# A nanobody against a bacterial DUF721 domain-containing protein

The target: MSNKARSGRFRTLGEAAKNLLDARLGSKLKDYEAVQAWPDAAGPKIASRCVALGIKSDILYVTVPTKVWFTELKALKKKLILNVNQRVGREVIKDIKFITGSSKRKQ

The starting nanobody: DVQLQESGGGLVQAGGSLRLSCAASGSQLGKYFVGWWRQAPGKEREFVARIDSQGSPLLADSVKGRFTISIDSAENTLALQMNRLKPEDTAVYYCFAINGSNYWGQGTQVTVSS

This is the structural model for those sequences.
Amino acid sequence: MSNKARSGRFRTLGEAAKNLLDARLGSKLKDYEAVQAWPDAAGPKIASRCVALGIKSDILYVTVPTKVWFTELKALKKKLILNVNQRVGREVIKDIKFITGSSKRKQ
Amino acid sequence: DVQLQESGGGLVQAGGSLRLSCAASGSQLGKYFVGWWRQAPGKEREFVARIDSQGSPLLADSVKGRFTISIDSAENTLALQMNRLKPEDTAVYYCFAINGSNYWGQGTQVTVSS
């Protein structure tokens, strides 16, 4: 059934399931931590109008209400990344993507 | 690509309830951050609620305890249950789906009379 080379490269089904579950829980924790950190990291003015949605692929997605907000926040992106990670206490995001409501796919 | 169609808006008295629905086609909603915005005339768009790609809901403070967001994977629909409606909830409600591209519906009007 198994040989040494196959056993050396093959994880058990239980171990593979555990690794997948651990990655899922770690991703969910990152989401929670980043979303919770956003108001303090961004400050009350920004946080009152720009809401963190969550993390995907180490990118924090943040809604912005207008093009002016988008432009202003893009200029602050590096600072905001540092502030979020500092408040969490570790690097949970590598980038922020600011989402406007003007990007709509036509029928 | 995903196409989104909102429905369920209307006129309701304060204290009443409405259920908004967002039907999706072309892709499964579970692959996106999905949620609802609203916009009243002359005001900025306001975040209402979302479900992340892992199924966790988040609601704006202004609607917590009154609104519930849910997804029906079998029907590929997103719902917003709105209870104890107030005049300040009057707005056009848009569903959105976000994963790298941004998709929005055409909106459905909710009007809450005093």

The site centred on target strands carrying Leu53, Lys56, Tyr61 and Ile99, flanked by a helix bearing Asp31 and a loop beginning at Thr100. The nanobody, numbered sequentially, met it with its three CDR loops and its framework. All structures and binding effects here were computed estimates, still awaiting experimental confirmation.

Each mutant was compared with the parent sequence, the best design so far, and only improvements were carried forward. Edited residues were always the binder's, and the partners they touched were the target's.

## The CDR loops along the strands

We began with glycine in place of Phe96, which grazed Leu53, and glutamate in place of Asn102, which lay against Ile99 and Ser103. This mutant's predicted binding was stronger, and it became the parent sequence. Gly96 made no steady contact, while Glu102 kept Ile99 and hydrogen-bonded to the backbone of Thr100 and Gly101. Glutamate's longer reach plausibly helped, though neither edit was tried alone.

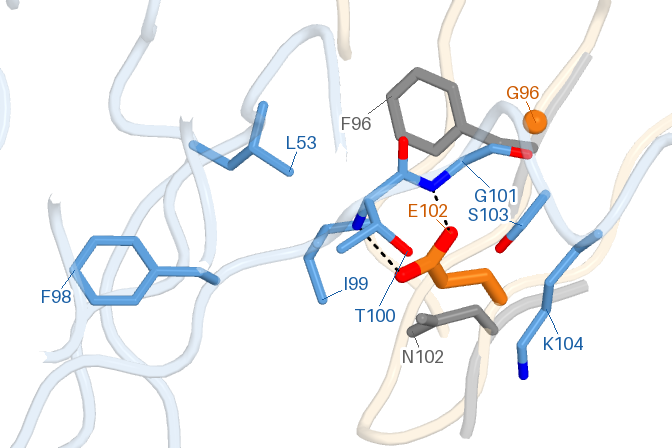
Glu102 and Gly96 with target Leu53, Ile99, Thr100 and Gly101, showing old side chains in gray, new ones in orange and target residues in blue. These views use one predicted model apiece and draw its polar contacts as dashes; the discussion ignores those that don't recur across predictions.

Next came serine in place of Asp52, which sat near the like-charged Asp31, and tryptophan in place of Leu58, which skimmed Val35, Val51 and Ala52. With these in, we saw looser predicted binding. Trp58 rested on Val35 and Gln36, but binder Arg45 lost its backbone bond to Thr100. Perhaps the bulky ring shifted the fit.

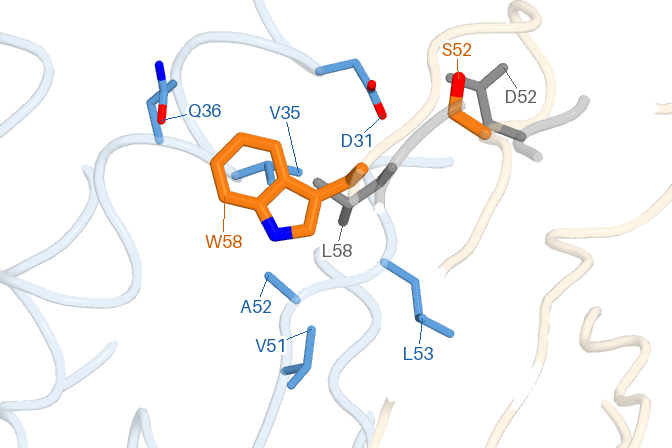
Trp58 and Ser52 with target Asp31, Val35 and Gln36.

Phe33 covered Leu53, Gly54, Lys56 and Tyr61, and Gly100 bonded through its backbone to Lys97. We tried histidine in place of Phe33, threonine in place of Gly100 and glutamate in place of Asp52. My read of the prediction was a large loss in affinity. No reliable pose emerged; a polar ring may have suited that greasy patch poorly.

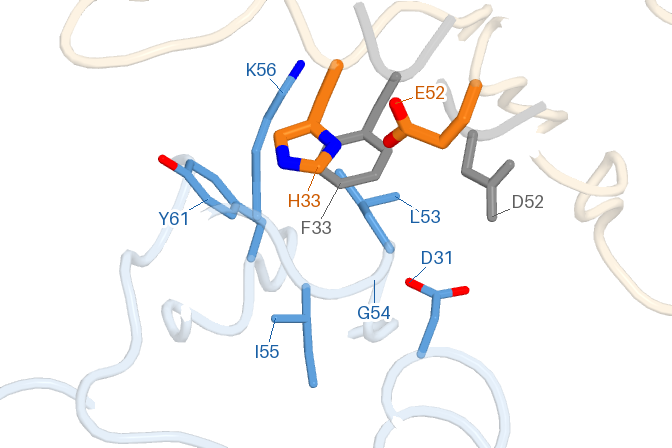
His33 and Glu52 with target Asp31, Leu53 and Tyr61.

At two of those positions, we then had isoleucine in place of Phe33 and alanine in place of Gly100. This mutant gained predicted affinity and became the parent sequence. Ile33 retained Leu53 and Tyr61, Ala100 retained Lys97, and the binder's Arg45 and Phe47 reached target Thr63. Isoleucine preserved hydrophobic cover, and alanine may have steadied the loop.

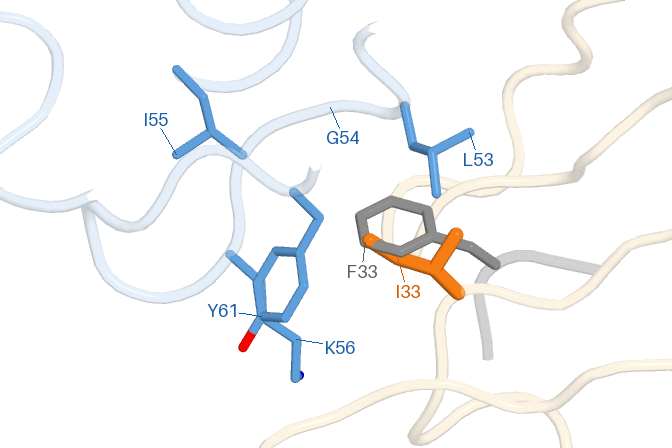
Ile33 with target Leu53 and Tyr61.

Then we put valine in place of Glu102, the partner of the Thr100 loop, and alanine in place of Tyr103, which had no steady partner. Here the modelled binding was far weaker than that of the parent sequence. Val102 still touched Ile99, but its side chain could not hydrogen-bond, a likely cost. The new framework contacts with Thr63 vanished too.

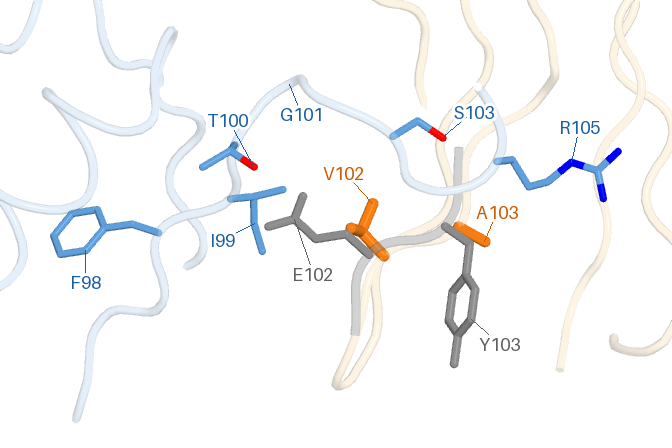
Val102 and Ala103 with target Ile99, Thr100 and Gly101.

Another mutant carried proline in place of Asp52, beside Asp31; tyrosine in place of the unengaged Ser56; and threonine in place of Ile98, which nestled against Tyr61 and Ile99. What we saw was much looser computed binding. Tyr56 found target Lys28 and Tyr32, but Thr98 lost Tyr61. Thinner hydrophobic cover, or a loop strained by proline, could explain it.

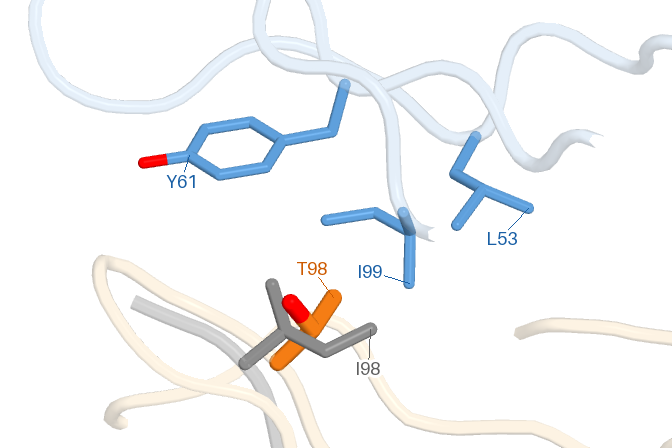
Thr98 with target Leu53, Tyr61 and Ile99.

What about tyrosine in place of Asp52, near Asp31, with aspartate in place of Ala100, the partner of Lys97? I read the prediction as no real difference, so the parent sequence stayed. Tyr52 hydrogen-bonded to Asp31, while Asp100 gave up the backbone bond to Lys97. The effects may have cancelled.

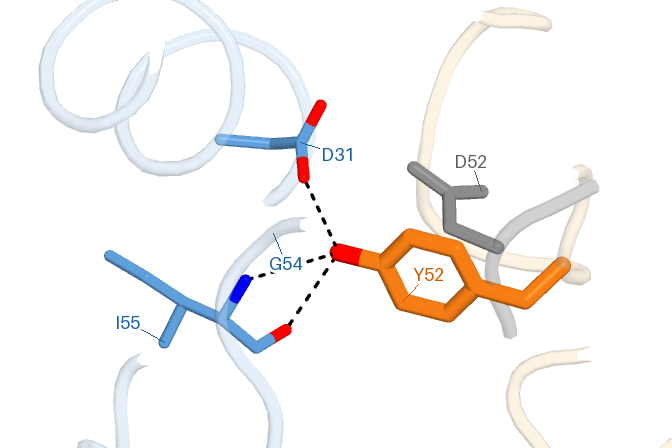
Tyr52 with target Asp31, Gly54 and Ile55.

Ile33 and Ile98 both leaned on Tyr61, and Ser101 brushed Lys97. We introduced aspartate in place of Ile33, phenylalanine in place of Ile98 and arginine in place of Ser101. The mutant lost much of its predicted affinity and had no dependable pose. Burying a charge against Leu53 seemed a likely penalty, though crowding or repulsion from Lys97 could have contributed.

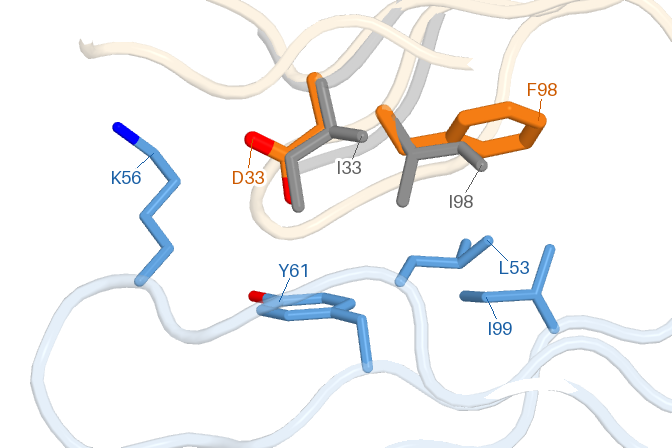
Asp33 and Phe98, laid onto the parent's pose, with target Leu53, Tyr61 and Ile99.

We also tried phenylalanine in place of Ile33, over Leu53 and Tyr61; serine in place of Asp52, near Asp31; and threonine in place of Gln54, against Lys28. This combination's predicted binding was weaker. Phe33 spread onto Gly54, Ile55 and Lys56, and Thr54 kept Lys28, yet binder Arg45 lost its bonds to Thr63, Val64 and Thr100. Those distant losses may have outweighed the local gain.

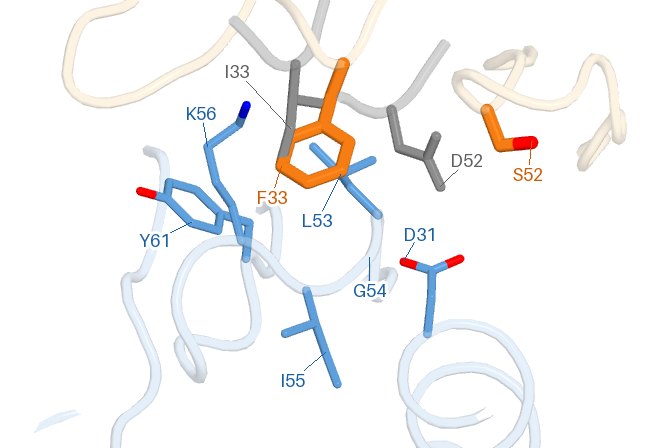
Phe33 and Ser52 with target Asp31, Leu53, Lys56 and Tyr61.

## CDR3 at the Thr100 loop, and the CDR2 edge

Now take methionine in place of Glu102, which held the target loop's backbone, with serine in place of Asp52, beside Asp31. We saw far looser predicted binding and no trustworthy pose. Methionine offered length without a carboxylate, which suggested that reach alone was insufficient.

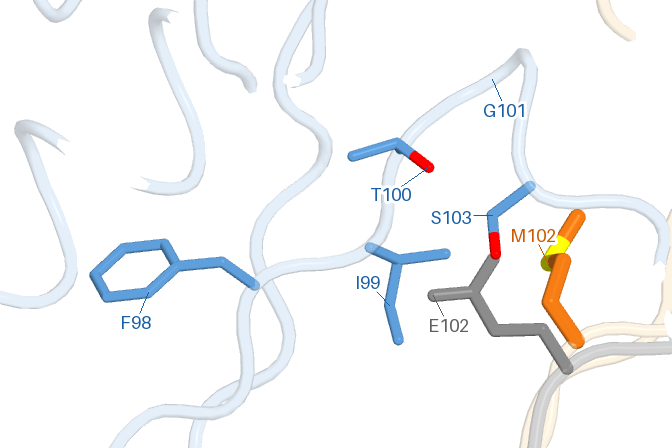
Met102 with target Ile99, Thr100 and Gly101.

We followed with aspartate in place of that same Glu102, and arginine in place of Ser56, which lacked a partner. My reading was a large predicted loss in affinity. Arg56 formed a salt bridge with Asp31, but Asp102 retained only Ile99. Being one carbon shorter, it probably fell short of the backbone.

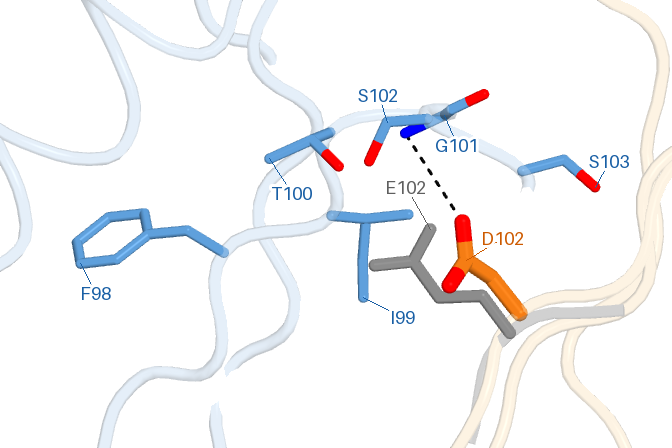
Asp102 with target Ile99, Thr100 and Gly101.

Arg50 lay against Leu53 and bonded to its backbone. We put tyrosine in place of Arg50, valine in place of Ile98, at Tyr61 and Ile99, and glutamine in place of Glu102, at the loop. This mutant shed much of its computed affinity, with no convincing pose. Three established contacts had changed together, so none could be singled out.

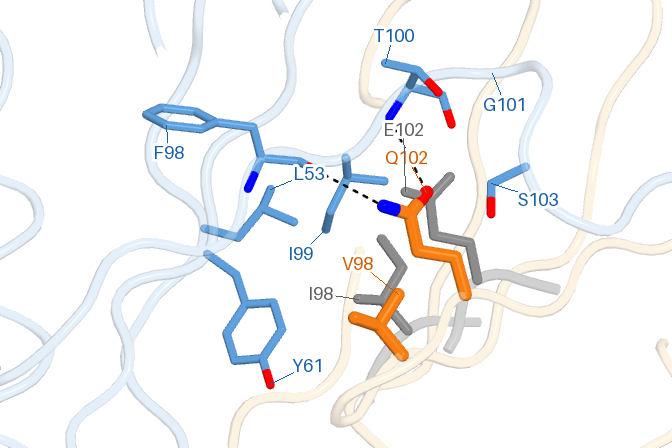
Gln102 and Val98 with target Tyr61, Ile99 and Thr100.

Tyrosine in place of Arg50 returned, alongside tyrosine in place of the free Ser56 and proline in place of Asn99, which touched Lys56. Its modelled binding was far weaker, and its pose unresolved. Losing arginine's bond to Leu53 was one possible cause, and proline distorting CDR3 another.

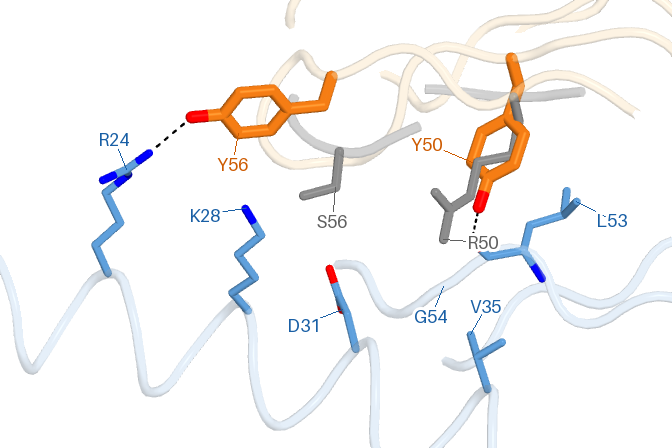
Tyr50 and Tyr56 with target Lys28, Asp31 and Leu53.

Then came lysine in place of Ile33, on the hydrophobic patch; glycine in place of Asp52, near Asp31; and alanine in place of Glu102, at the loop. We saw much looser predicted binding, without a credible pose. Lysine presumably brought unwelcome charge near Leu53 and Lys56, while alanine had no side-chain hydrogen bonds to offer.

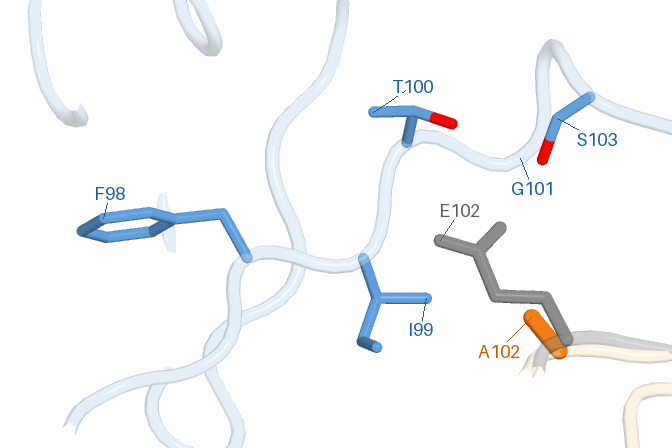
Ala102, laid onto the parent's pose, with target Ile99, Thr100 and Gly101.

## The rim around Asp31 and Lys56

Here we had serine in place of Asp52, beside Asp31; aspartate in place of Ser53, which grazed Ile55 and Lys56; and aspartate in place of Ser101, which grazed Lys97. My read was a predicted gain in affinity, making this the parent sequence. Asp53 formed a salt bridge with Lys56, Asp101 brushed Lys104, and Ser52 had no steady partner. Moving negative charge away from Asp31 and toward lysines probably helped.

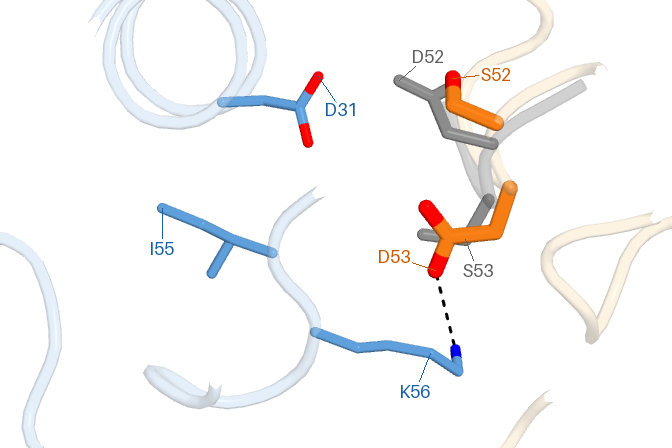
Asp53 and Ser52 with target Asp31, Ile55 and Lys56.

We then put isoleucine in place of Lys31, whose backbone had bonded to Lys56; phenylalanine in place of Ile33, on Leu53, Gly54 and Tyr61; and threonine in place of Gln54, on Lys28. This mutant gained predicted affinity and was kept. Ile31 made no steady contact, but binder Tyr32 settled onto Lys56 and Tyr61, Phe33 added Lys56, and Thr54 hydrogen-bonded to Asp31. Phe33 and Thr54 had appeared in a weaker mutant earlier, so their value apparently depended on the accompanying residues.

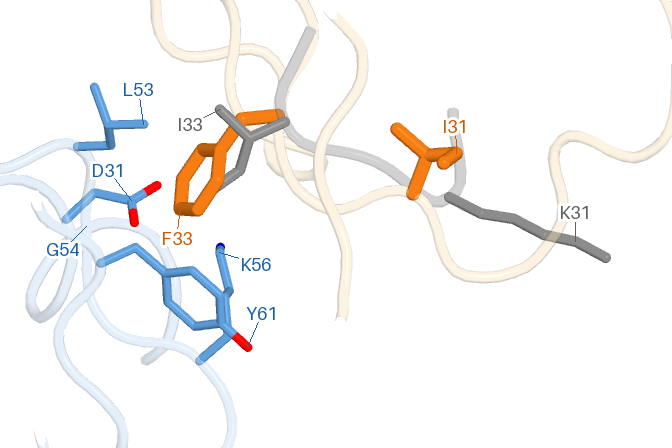
Phe33 and Ile31 with target Leu53, Lys56 and Tyr61.

## The interface as a whole

That mutant was the best overall, predicted to bind far better than the start, with a confidently modelled interface. It carried the new residues Ile31, Ser52, Asp53, Thr54, Gly96, Ala100, Asp101 and Glu102.

Its sequence: DVQLQESGGGLVQAGGSLRLSCAASGSQLGIYFVGWWRQAPGKEREFVARISDTGSPLLADSVKGRFTISIDSAENTLALQMNRLKPEDTAVYYCGAINADEYWGQGTQVTVSS

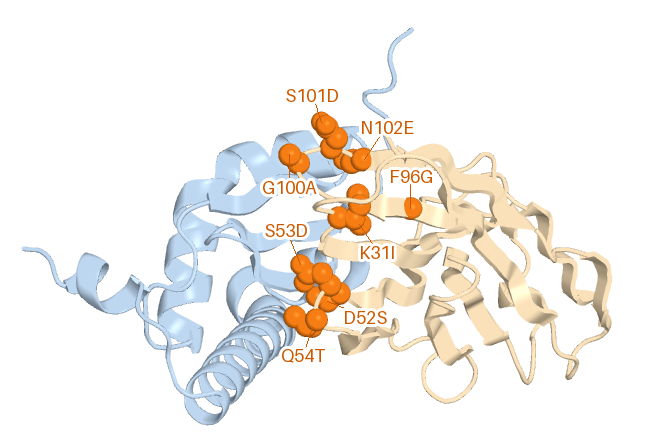
The final complex, with the target pale blue, the binder pale orange and side chains that differ from the start as orange spheres.

So what did this target want? The predictions favored hydrophobic cover over its Leu53, Tyr61 and Ile99, from phenylalanine or isoleucine at binder position 33 and isoleucine at 98. They favored glutamate at 102, with the reach and charge to grip the loop backbone, and arginine at 50 against Leu53. At the rim, the best design offered small hydroxyl residues at 52 and 54 to target Asp31, and aspartate at 53 to target Lys56. Its framework contributed too: Glu44 paired with target Arg49, while Trp37, Arg45 and Phe47 gathered around target Thr63.

Because edits always came in groups, individual credit remained an inference. Still, the predictions argued against polar or charged residues at 33, against the replacements tried for Arg50, Ile98 and Glu102, and against buying a peripheral contact at the expense of those central ones.